# Designing a minibinder against a SirB1 domain protein

The target was Protein SirB1 N-terminal domain-containing protein.

Target sequence: MRHPRLPPPYPPPPERSAELRRRFGEEARSERPDLSALCLLIGAEADGSLDEAGIDAAQVELDGLAGRLPFRPGGPRAWAEAVCGLLGERLGFHGTPADYQRLESSLLHEVLRRRRGLPILLSVVWLEAARRAGAPVYGVALPGHFVVGFGPERDQVLVDPFDGGRVLAGTDAELLVAGATGAPLEPSMLVPAEPLEVVQRILNNIRAWAAARPERSDVALRAVELSLLLPSHPARLRYERGQLLVQRGEFVAGAAELDAYAHLIEVVDEPAALRVRQQAETARAMLN

Starting binder: MNEEILKAIKDQDFKRLKKLLREAGAEDDEKALRIIKNMIRRGGEKDYERNAEDLLEIIESRR

All structures and outcomes here were predicted rather than measured, so real binding may differ.

## Helices 3 and 4 and the loop between them

The first candidate, Y48D, underperformed the starting design by a wide margin in silico. Y48, on binder helix 4, had rested against target S232 and hydrogen-bonded to the backbone of H233. With aspartate, no reliable complex emerged, perhaps because a short, charged side chain suited this target loop poorly.

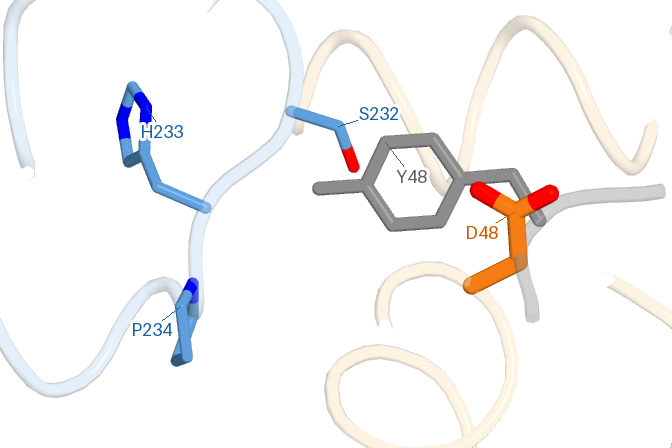
Y48D beside target S232, H233 and P234, with the old side chain gray, the new one orange and target residues blue. The close-ups each come from a single predicted structure, whose polar contacts are dashed; the text counts only contacts that most of the models share.

I40M/G43L greatly reduced predicted binding. I40, on binder helix 3, had made backbone hydrogen bonds to target A235 and R236 while touching R236, Y261 and I265. The backbone of binder loop residue G43 had bonded to target Q200. The candidate's placement was uncertain, and either edit could have been responsible.

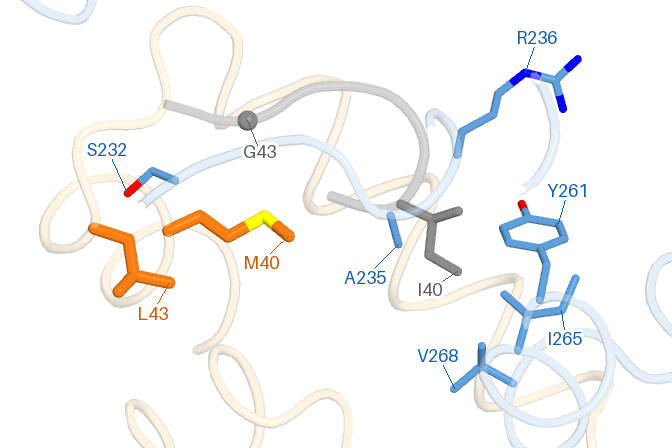
I40M/G43L overlaid on the incumbent's pose, near target A235, R236, Y261 and I265.

With K37Y, the binder was predicted to bind far worse. Its helix 3 lysine had lain against target D269, so losing a positive charge beside that acid may explain why no dependable pose remained.

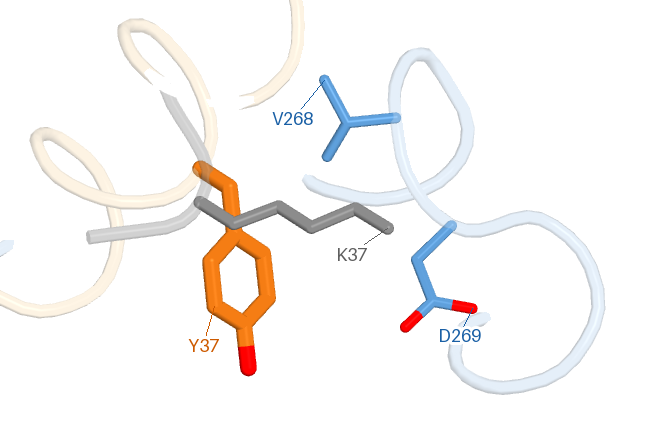
K37Y beside target V268 and D269.

I36T also underperformed heavily in silico. Binder I36 had reached from helix 3 to target V268. Threonine, smaller and more polar, probably made a poorer partner for the valine, and the docking became uncertain.

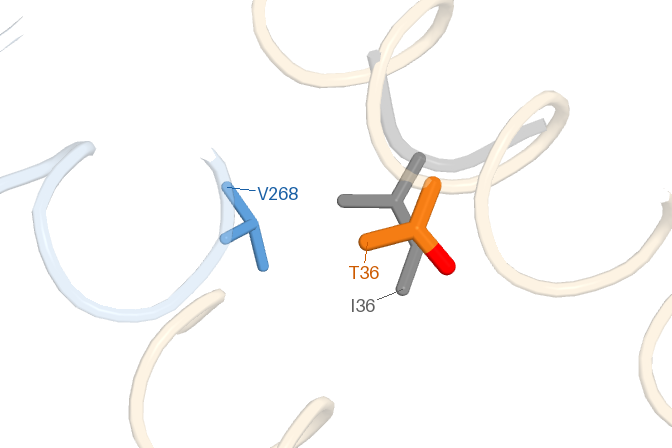
I36T overlaid on the incumbent's pose, near target V268.

For Y48T, predicted binding was sharply reduced. The tyrosine's contacts with target S232 and H233 gave way to an ill-defined complex, suggesting that the starting design, still the incumbent, depended on them.

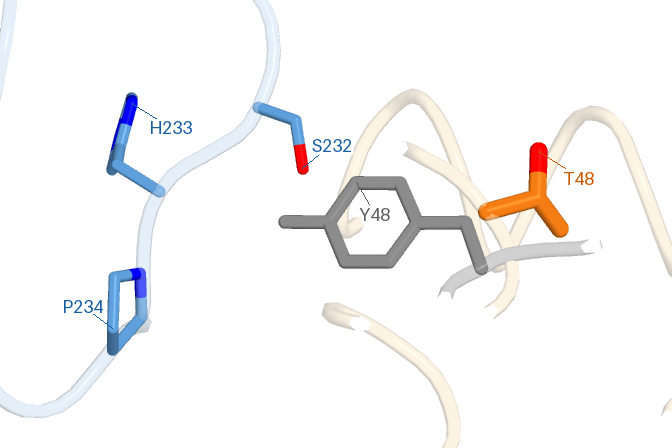
Y48T beside target S232, H233 and P234.

I36L outperformed the incumbent in silico and was carried forward. Leucine kept the contact with target V268, which binder F14 and I40 now touched too, and binder G43 gained a backbone hydrogen bond to target H233. Moving the side chain's branch point while keeping it hydrophobic may have let the whole binder settle better.

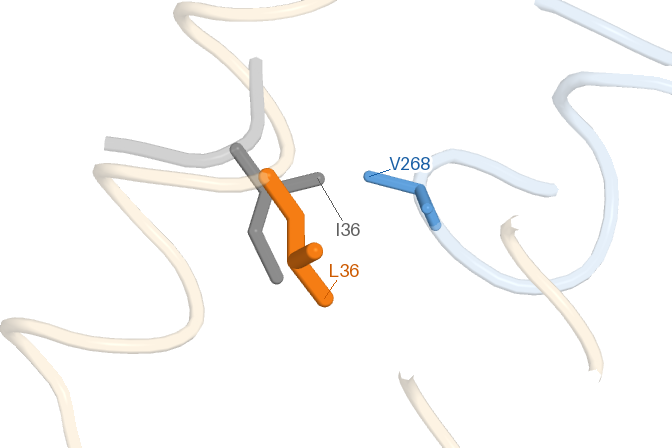
I36L beside target V268.

Against this new incumbent, R42M/G43H was predicted to bind much worse. In the binder loop, R42 had only grazed target P234, whereas G43 had supplied the backbone bond to H233. The candidate could not be placed reliably. Glycine allows turns that other residues resist, making its loss a plausible cause, though neither edit was tested alone.

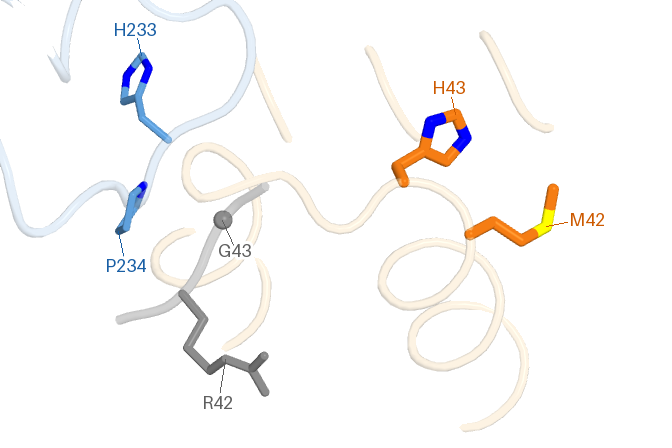
R42M/G43H overlaid on the incumbent's pose, near target H233 and P234.

K37E/I40L left predicted binding greatly reduced. Both binder residues had touched target V268, and I40 had also contacted R236 and I265 alongside its backbone bonds. No trustworthy pose remained, which could reflect the charge reversal near target D269, the altered shape at position 40, or both.

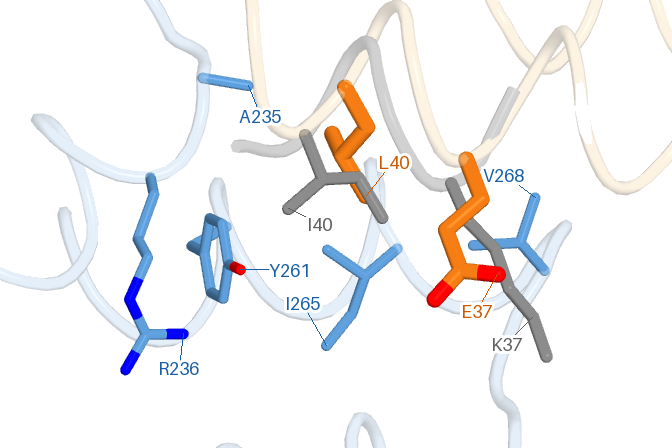
K37E/I40L among target A235, R236, Y261, I265 and V268.

Next came R41I/G43Y, which strongly underperformed in silico. R41, at the end of binder helix 3, had merely brushed target P234, while G43 had bonded to target H233. The uncertain complex again fitted a need for glycine in the loop, although the arginine's loss may also have mattered.

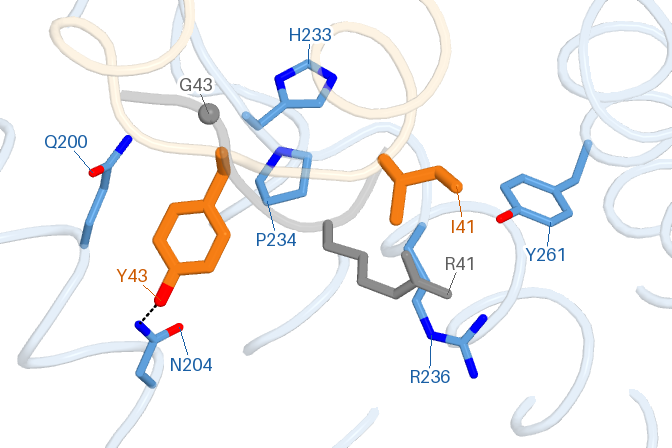
R41I/G43Y near target Q200, H233, P234 and R236.

Y48T, now made alongside L36, improved predicted binding and joined the incumbent. Threonine hydrogen-bonded to target S232, replacing the tyrosine's packing there and its bond to H233. The same edit had been very costly in the starting design. Since only position 36 differed, leucine may have seated the binder well enough for a short hydroxyl side chain to serve here.

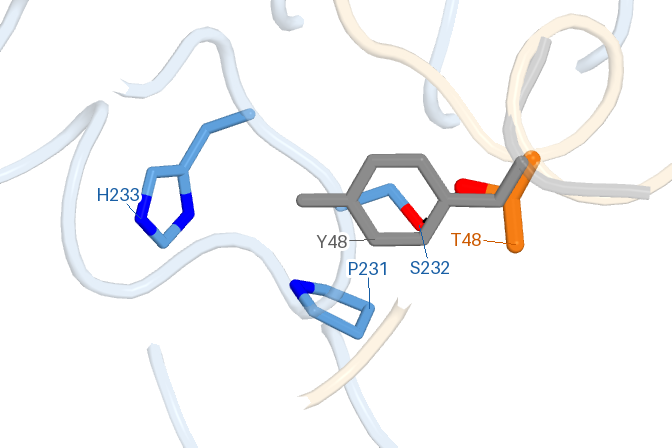
Y48T beside target P231, S232 and H233.

## Helix 2, the preceding loop and the rest of the binding face

The candidate carrying K15D/E45L was predicted to bind far worse. K15, on binder helix 2, had leaned on target V267, while E45, on helix 4, had touched target L196 and hydrogen-bonded to S232. No convincing complex formed. Aspartate might have been repelled by target E266, and leucine could not form a side-chain hydrogen bond, but the effects could not be separated.

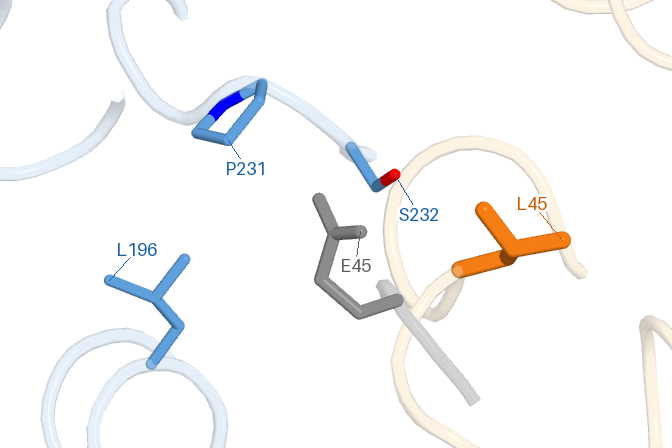
E45L overlaid on the incumbent's pose, near target L196, P231 and S232.

Predicted binding was also steeply reduced by Q12E/R41H. Binder loop residue Q12 had bonded to the backbone of target H233 and touched A235, while R41 had made only glancing contact with P234. Glutamate lacks glutamine's hydrogen-bond donor, one possible reason the pose became unreliable, though R41H may have contributed.

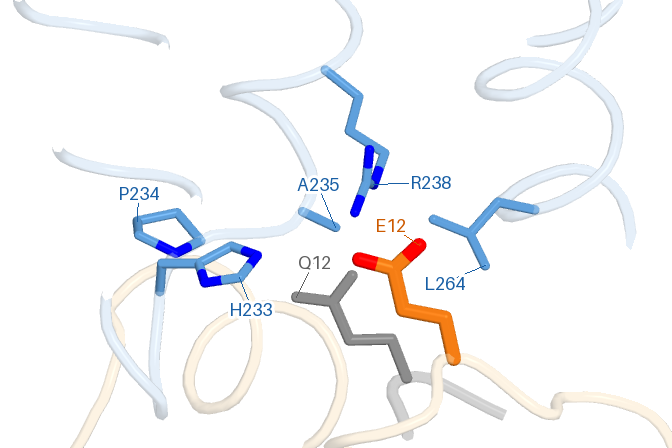
Q12E overlaid on the incumbent's pose, near target H233, P234 and A235.

K15W underperformed severely in silico. The binder lysine's contact with target V267 gave way to an uncertain arrangement, possibly because the rigid indole was too bulky to sit against that target helix.

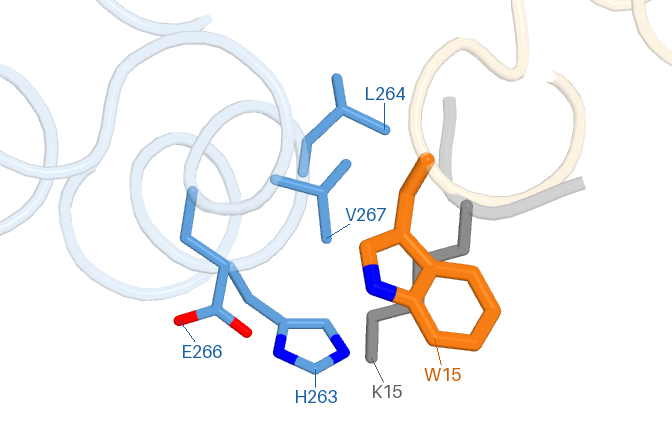
K15W overlaid on the incumbent's pose, near target H263, L264, E266 and V267.

With K18L/R41L, predicted binding was again much reduced. K18, on binder helix 2, had both touched target V267 and bonded to its backbone, whereas R41 had scarcely reached P234. The candidate had no well-defined pose, and the old contacts did not reveal which edit mattered.

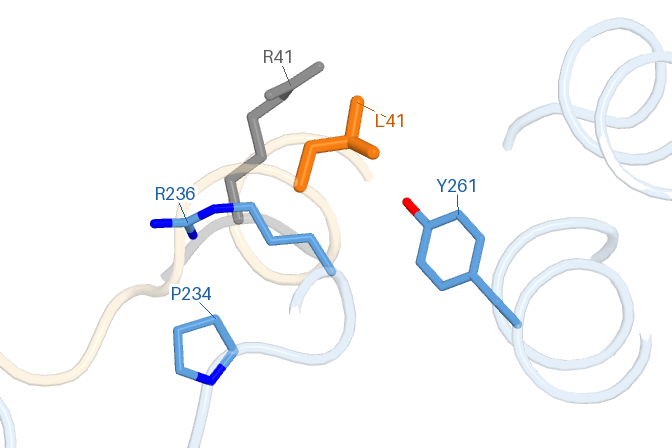
R41L beside target P234, R236 and Y261.

Q12H/K18V was predicted to bind better, and both edits passed into the incumbent. Binder H12 kept the bond to the target H233 backbone and the contact with A235, and added packing against H233. V18 gave up the bond to target V267 but still touched it. Elsewhere, binder K15 gained a salt bridge to target E266, while K37 lost contact with target D269 and I40 with V268. Neither edit could take sole credit, but the lysine's bond at position 18 appeared dispensable in this setting.

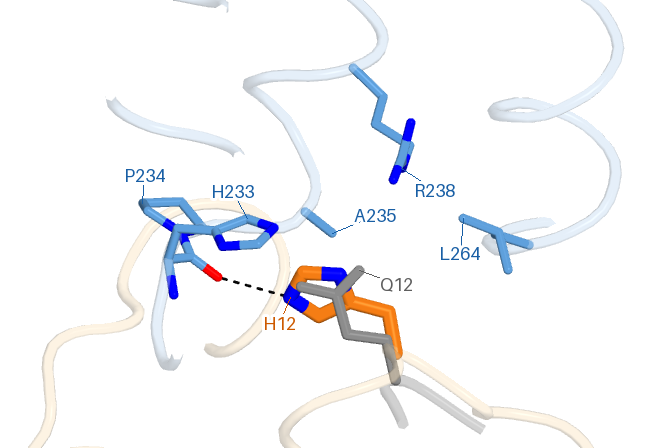
Q12H near target H233, P234 and A235.

I40W greatly underperformed that incumbent in silico. Binder I40 had held its backbone against target A235 and R236, with its side chain on I265. Tryptophan left the placement in doubt, probably because it was too large to fit while those backbone bonds stayed intact.

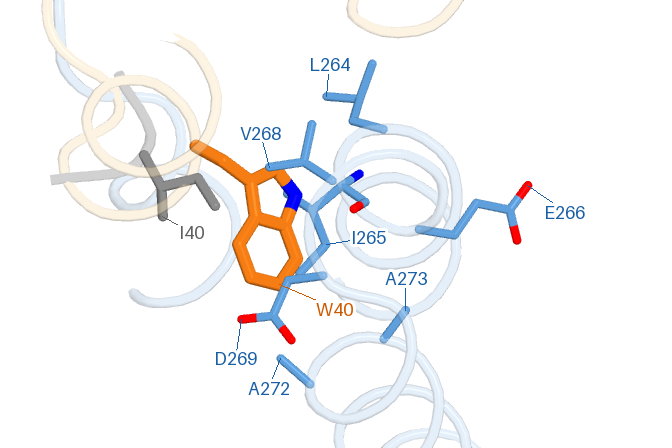
I40W overlaid on the incumbent's pose, near target L264, I265, V268 and D269.

K15S left predicted binding essentially unchanged, and the incumbent kept its lysine. Binder K15 had hydrogen-bonded to target H263, touched E266 and V267, and formed the salt bridge with E266. Serine only skimmed V267, suggesting that those interactions added little net benefit.

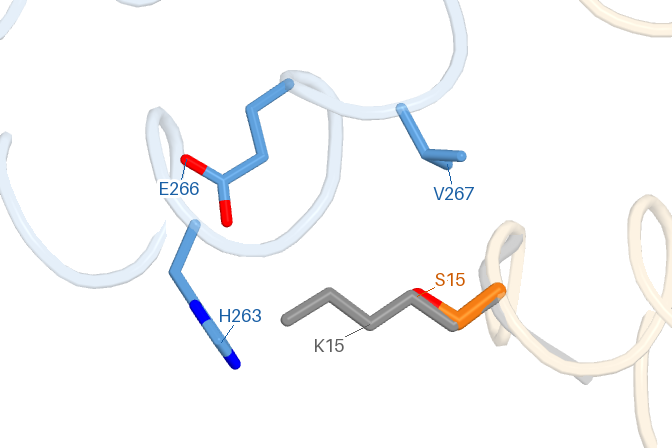
K15S beside target H263, E266 and V267.

## The interface as a whole

The best design carried Q12H/K18V/I36L/Y48T. It far outperformed the start in silico, and its interface was modelled with confidence.

Final binder: MNEEILKAIKDHDFKRLVKLLREAGAEDDEKALRILKNMIRRGGEKDTERNAEDLLEIIESRR

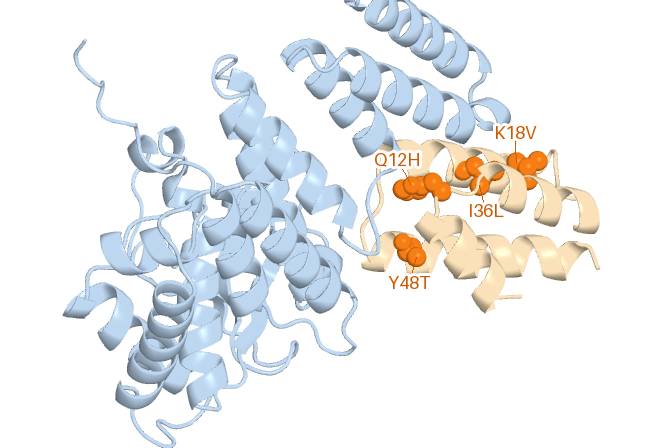
The final complex, with the target pale blue, the binder pale orange and side chains that differ from the start as orange spheres.

The predictions favored a binder that covered target I265, V267 and V268 with hydrophobic side chains: F14, V18, I40 and L36, where leucine beat isoleucine. They also favored close hydrogen bonding along target residues 232 to 236. This came from the backbones of binder M39, I40 and G43, a donor such as histidine at position 12 and, once L36 was present, threonine at 48. On binder helix 4, E45 added bonds to target S232, and K46 bonded to the P192 backbone and paired with E197.

Binder position 15 accepted lysine or serine. The single edits to avoid were tryptophan at 15 or 40 and, at least in the starting design, threonine at 36, tyrosine at 37 and aspartate at 48. Every candidate that replaced K37, I40, R41 or G43 was predicted to bind far worse, so the predictions favored keeping them, although the evidence for R41 and G43 came entirely from paired edits.